# Reviewing a minibinder against a MarR family regulator

The starting design is a 77-residue minibinder set against a DNA-binding MarR family transcriptional regulator from Actinomycetes. Nothing here is measured in a lab: the structures are predicted, and each effect is judged from the computed interface.

Target sequence: MISFGPELVGRTEKTLGALLHRNLVDTGLDEREYVTLRVASTLTSTEDLSDAVFARAHFTEAAELVATLTERGLLSHGRLSPTGSALLDRILSRAAGQSAAIWSGLPDADVATTTRVLNTVLARADAVLSE

Starting design: SYLFFEDLSEEAIIERFDLYEAVLEAAERSGGSISAEDLLGMYAGYEYFYNSLNSPEFREKIERFARLLEREAARQQ

Backbone model:
């Protein structure tokens, strides 16, 4: 049992990343490209994609990733293209059973507390980064 | 990691399928084709998101979209 803290958060993220990697094997995407498309799928009308990718995922090569995915037709004008959207939907559908197995059935009170605590930690870490 | 299921609003889901519908209609109008890979992805998205929709109005809209997909698949045989 790992206590709450940086190690538990880190191992959780790395383990979920390993599952992501397996789901990407035959898609032509690596993890950074997939994350870039996922950021694009949630982008608001006022956000710049490259800036959002850097801010949320901390990829220093965000502009290069956006350019590459645009050349491949998966992005268009800094937004998800129909082809990029279709590829994401295929990956999400493939992973749906895994997601249900991992995330379903968690008690609502635990989810609410975890949400509050992790968002607090995230905001503090972001503030430190901005110093 | 963004691997796992994320709840999109019904509005966001409908916008995604509006995008696909526009592409399907443009292909039909022009006589162009949609790649088999893209068509499979649109179908996968339909199945993945359909069970997340709770509004009968959105379900009816998505069912009409499914018929567009079937028509396009038939055009490509």

The binder's first two helices lie along the target from Pro82 to Ala96, with binder Arg16 and Tyr20 bonding to target Ser85 and Asp89. Its N-terminal loop reaches target Glu13, Ser99 and Trp103. Each candidate is made from the best design so far and compared with it.

## Y2W/E6D

In the binder's N-terminal loop, Tyr2 has no steady target contact, and Glu6 grazes target Arg38 and Thr42. The candidate scores above the start, and both changes are kept. Trp2 packs against target Val35, Val39, Arg56 and Ala57, with backbone hydrogen bonds to Tyr34 and Arg38. Asp6 finds no lasting partner, so the broad indole ring is the likelier contributor.

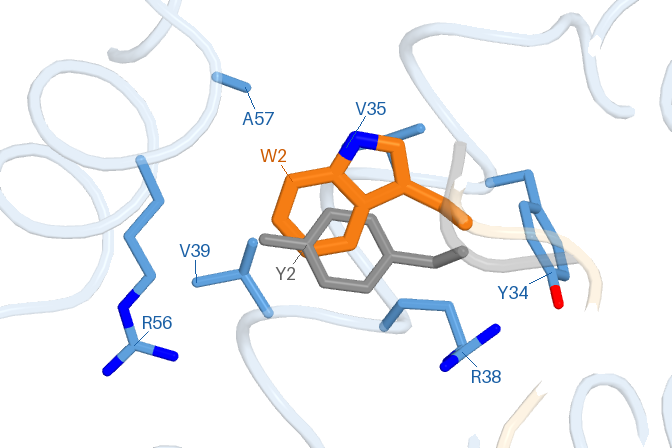
Y2W, with the old side chain gray, the new one orange, and target residues including Val35, Val39 and Arg56 blue. The close-ups each come from a single predicted structure, whose polar contacts are dashed; the text goes by what most predictions agree on, which may be fewer bonds.

## F4Y/G41Q

Binder Phe4 sits among target Leu16, Leu19, Gln98, Ser99, Ile102 and Trp103; Gly41, in helix 2, skims target Ala86, Asp89 and Arg90. The predicted effect is strongly negative, and no reliable pose emerges. A hydroxyl may suit the largely nonpolar pocket poorly, or glutamine may crowd the helices.

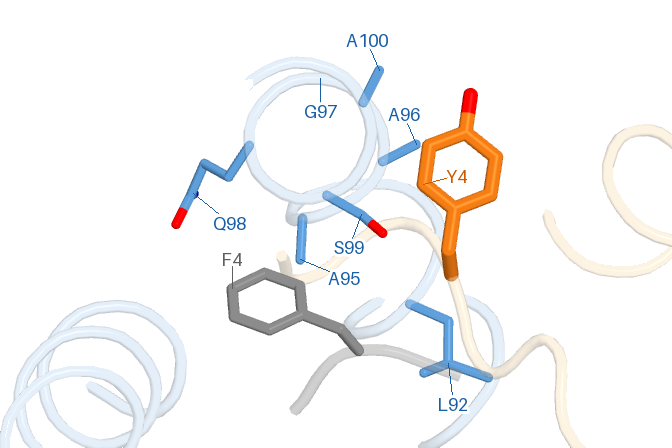
F4Y laid onto the earlier pose, near target Ala95, Gln98 and Ser99.

## L3S/L8T/R16Q/G41Q

Binder Leu3 packs against target Leu19, Leu20, Asn23 and Ala95, and Leu8 against target Thr42. Arg16 forms a salt bridge with target Asp89, which Gly41 brushes. This candidate scores far below the best design so far and cannot be placed with confidence. Lost hydrophobic packing and lost charge pairing are both plausible causes.

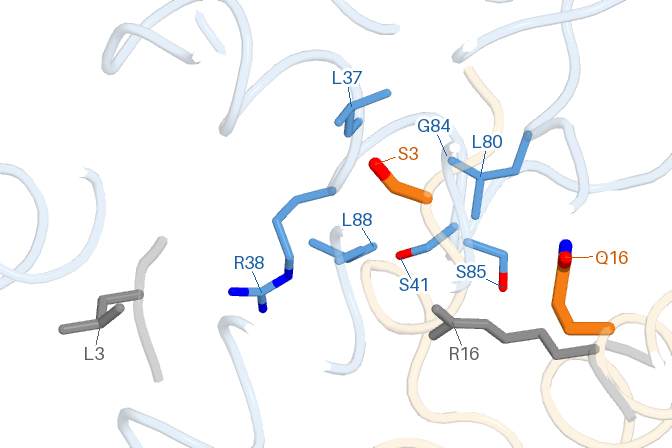
L3S/R16Q laid onto the earlier pose, near target Arg38, Ser85 and Leu88.

## F4Y/D38Q

Binder Phe4 fills the pocket at target Trp103, while Asp38, in helix 2, hydrogen-bonds to target Thr83. The pair is predicted to destabilize the complex greatly. Gln38 keeps that bond, but Tyr4 lies outside the pocket, against target Arg38, which suggests the added hydroxyl is the problem.

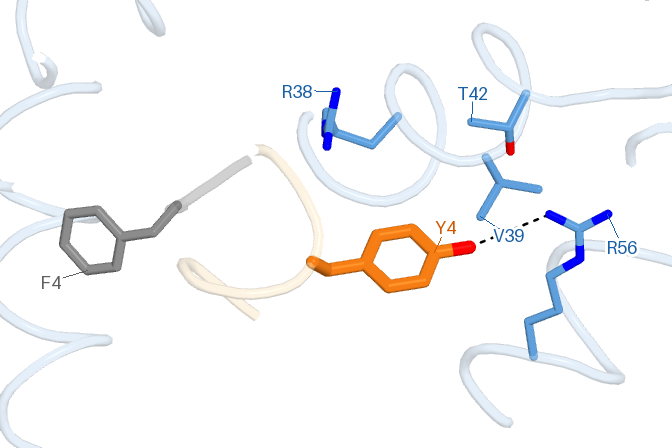
F4Y near target Arg38, Val39 and Thr42, with the old binder laid onto the new pose.

## F4S/F5N

Beside the pocket-bound Phe4, binder Phe5 rests on target Arg38 and Leu92. Replacing both rings has a negative predicted effect. Ser4 makes only a backbone hydrogen bond to target Arg38, while Asn5 still reaches Leu92. Small polar side chains probably leave too much nonpolar surface uncovered.

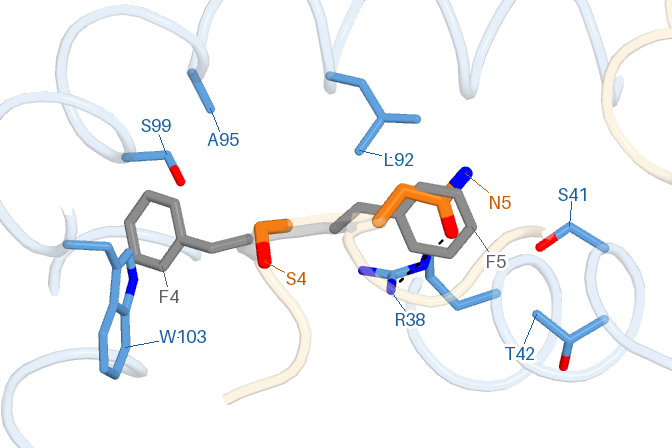
F4S/F5N with target Arg38, Leu92, Ser99 and Trp103.

## A12Q/E37D/L40E/A74R

Of these helical binder positions, only Glu37 touches the target, lightly, at Arg90. The set is predicted to stabilize the complex and is carried forward. Asp37 and Glu40 both pack against target Arg90, Gln12 grazes target Thr42, and Arg74 has no steady contact. Two acidic side chains beside a positive one may explain the gain.

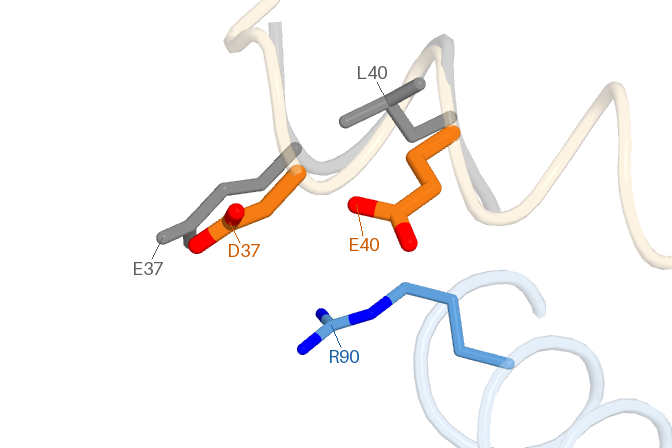
E37D/L40E beside target Arg90.

## I13A/D18A

Neither Ile13 nor Asp18, in binder helix 1, holds a steady target contact. The candidate scores below the best design so far. The alanines make no contacts either, but the binder's loop loses some, including Leu3 with target Leu19. Any cause seems indirect, perhaps through the binder's fold.

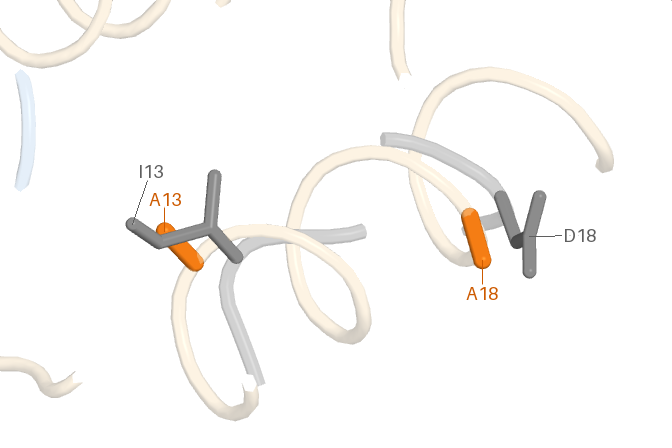
I13A/D18A, with no target residue close enough to draw.

## L53F/N54A

Binder Leu53 and Asn54 lie in a loop off the interface. The predicted effect is positive, and both changes stay. Neither new residue engages the target, but binder Asp7 gains a salt bridge to target Arg38, and Leu8 and Gln12 engage target Thr42. The contacts do not show how the changes bring this about.

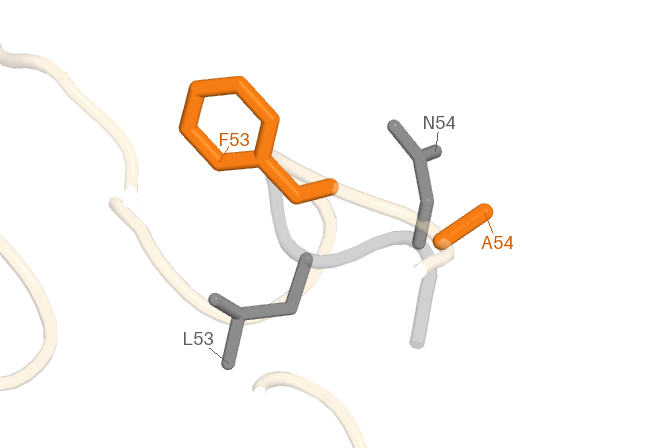
L53F/N54A, with no target residue within drawing range.

## F5W/L19W

Binder Phe5 contacts target Arg38 and Leu92, and binder Leu19, in helix 1, covers target Pro82. The result scores far below the best design so far. Trp5 keeps Arg38 but loses Leu92, and Trp19 shifts to target Leu80. The larger rings may not fit the original sites.

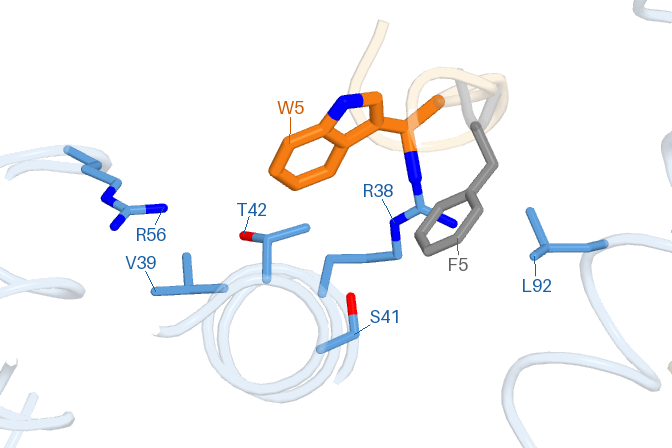
F5W with target Arg38, Thr42 and Leu92.

## L19T/G45Y

Binder Leu19 rests on target Pro82, and Gly45, in helix 2, just reaches target Asp89. The predicted effect is large and negative. Thr19 retains Pro82 and Tyr45 presses on Asp89, while the loop rearranges and binder Ser1 loses target Glu13 and Leu16. A bulky ring between the helices may displace the binder.

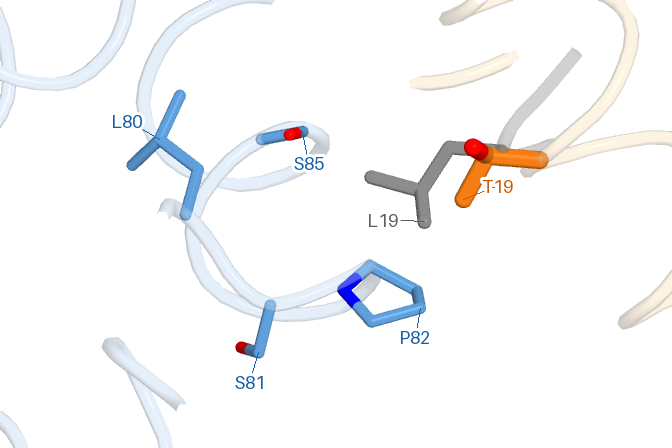
L19T with target Leu80, Pro82 and Ser85.

## L3Q/Y20F/Y48D/F49L

Binder Leu3 occupies the patch around target Leu20, Tyr20 hydrogen-bonds to target Ser85, Ala86 and Asp89, and Tyr48 and Phe49 cover target Leu92. Together the changes are predicted to destabilize the complex severely, leaving its arrangement uncertain. Removing nonpolar surface and a bonding hydroxyl probably weakens several sites at once.

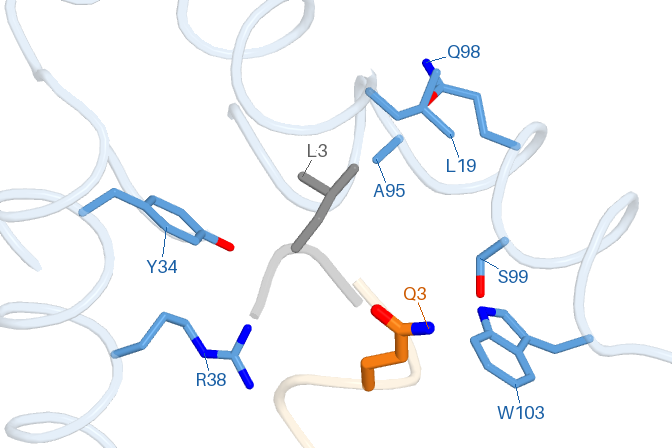
L3Q laid onto the earlier pose, near target Leu19, Tyr34 and Ala95.

## L19F/A44G

Binder Leu19 meets target Pro82, and Ala44, in helix 2, meets target Asp89. This candidate scores below the best design so far. Phe19 still covers Pro82, but Gly44 only skims target Asp89 and Ser93. Glycine may cost both packing and helix stability.

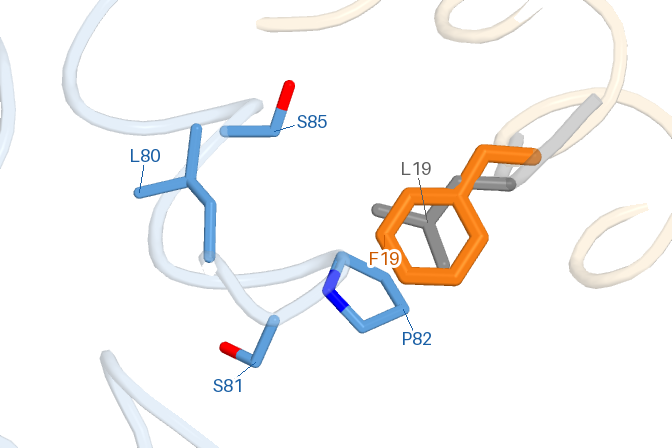
L19F with target Leu80, Pro82 and Ser85.

## L8A/Y20F

Binder Leu8 lies against target Ser41 and Thr42, while Tyr20 bonds to target Ser85, Ala86 and Asp89. The predicted effect is strongly negative. Ala8 hardly reaches Thr42, and Phe20 keeps its packing but loses the hydrogen bonds. The hydroxyl likely matters, though the shorter side chain at position 8 may share the blame.

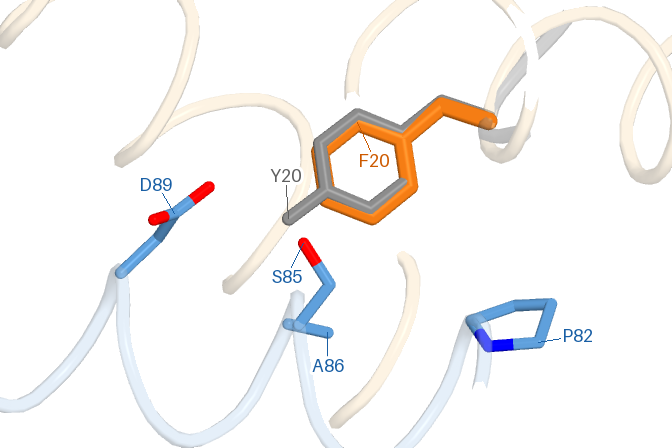
Y20F with target Pro82, Ser85, Ala86 and Asp89.

## L8W/G45K

Binder Leu8 sits on target Ser41 and Thr42, and Gly45 brushes target Asp89. With both enlarged, the candidate scores far below the best design so far and has no dependable pose. Crowding may outweigh any attraction between lysine and Asp89.

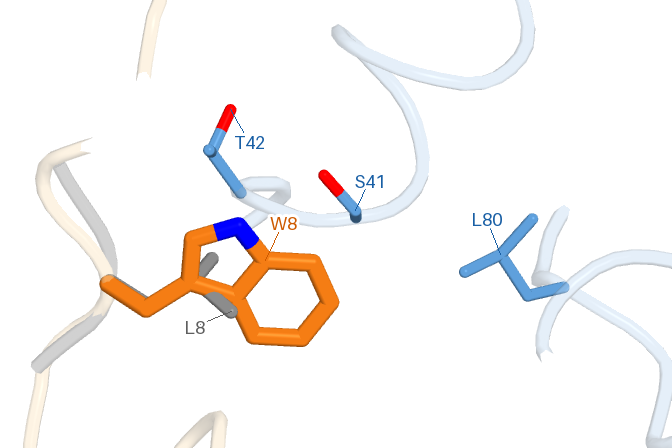
L8W laid onto the earlier pose, near target Ser41, Thr42 and Leu80.

## L3I/L19P

Binder Leu3 packs around target Leu20 and makes a backbone hydrogen bond to target Tyr34; binder Leu19 covers target Pro82. The changes are predicted to destabilize the complex. Ile3 loses target Leu19 and the Tyr34 bond, and Pro19 scarcely meets Pro82. Isoleucine's branching may fit less well, and proline may distort helix 1.

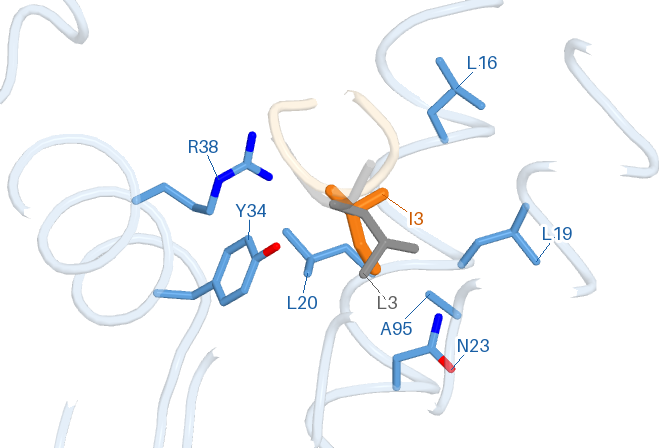
L3I with target Leu19, Leu20, Asn23, Tyr34 and Ala95.

## L19I/D37K

Binder Leu19 contacts target Pro82, and Asp37 lies against target Arg90. The predicted effect is negative. Ile19 preserves its contact, whereas Lys37 puts a positive charge beside Arg90, making repulsion the likelier cause.

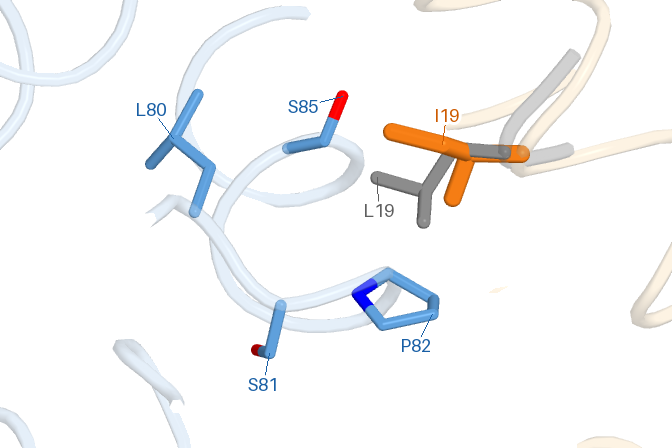
L19I with target Leu80, Pro82 and Ser85.

## S1N/L3Y/Y20H/E40Y

Binder Ser1 bonds to target Glu13 and Leu16, Leu3 fills the target's Leu20 patch, Tyr20 bonds around target Ser85, and Glu40 meets target Arg90. The candidate scores far below the best design so far. Asn1 only grazes target Arg38, Tyr3 shifts toward target Leu16 and Gly17, His20 holds only Ser85, and Tyr40 stays on Arg90. Binder Phe4 loses target Ile102 and Trp103, suggesting a dislodged loop.

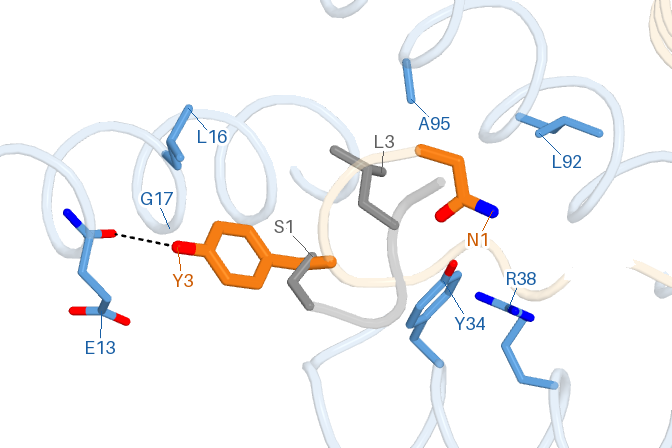
S1N/L3Y near target Glu13, Leu16 and Gly17, with the old binder laid onto the new pose.

## F4H/L19I/D37Q/E40A

Binder Phe4 occupies the target's Trp103 pocket, binder Leu19 covers target Pro82, and Asp37 and Glu40 adjoin target Arg90. The set is predicted to destabilize the complex greatly. His4 keeps only a backbone bond to target Arg38, Ile19 and Gln37 retain their packing, and Ala40 just brushes Arg90. The vacated pocket and the lost negative charges probably both contribute.

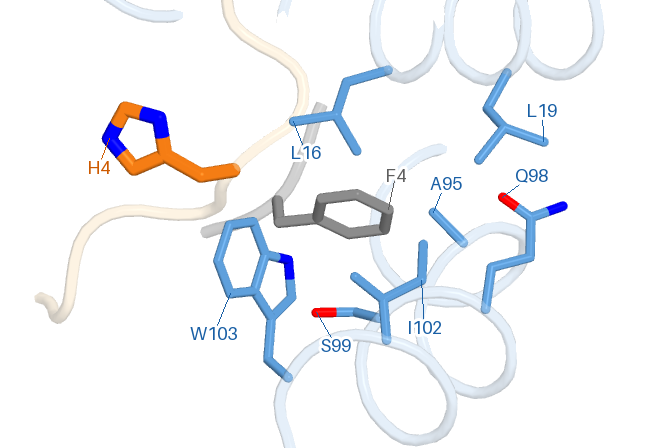
F4H with target Ala95, Ser99, Ile102 and Trp103.

## The final design and what the target favors

The best design overall carries Y2W/E6D/A12Q/E37D/L40E/L53F/N54A/A74R. It scores far above the start, with a confidently predicted interface.

Final design: SWLFFDDLSEEQIIERFDLYEAVLEAAERSGGSISADDLEGMYAGYEYFYNSFASPEFREKIERFARLLEREARRQQ

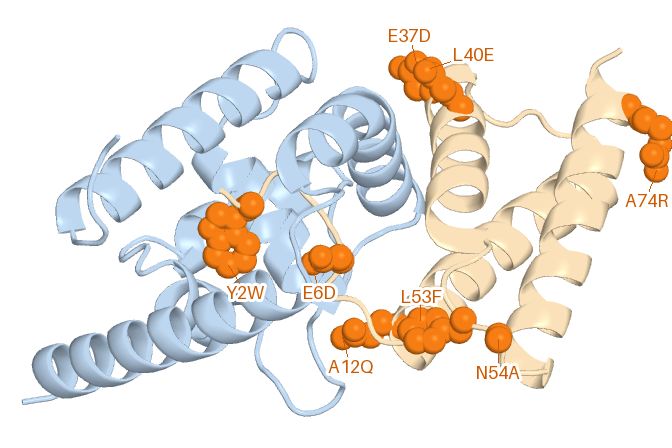
The final complex, with the target pale blue, the binder pale orange, and side chains that differ from the start as orange spheres.

No change is tested alone, so preferences at single positions are inferences. The predictions favor a hydrophobic N-terminal loop on the binder: Trp2 against target Val35 and Val39, Leu3 against target Leu19 and Leu20, Phe4 by target Ile102 and Trp103, Phe5 on target Leu92, and Leu8 on target Thr42.

Along the binder's helices, they favor Arg16 and the Tyr20 hydroxyl facing target Ser85 and Asp89, leucine at position 19 over target Pro82, and acidic residues at 37 and 40 beside target Arg90. Binder Asp38 on target Thr83, and Tyr48 and Phe49 on target Leu92, round out this face.

They disfavor polar side chains, even tyrosine, at binder position 4, tryptophan at 5, 8 or 19, bulk in place of Gly41 or Gly45, and positive charge next to target Arg90.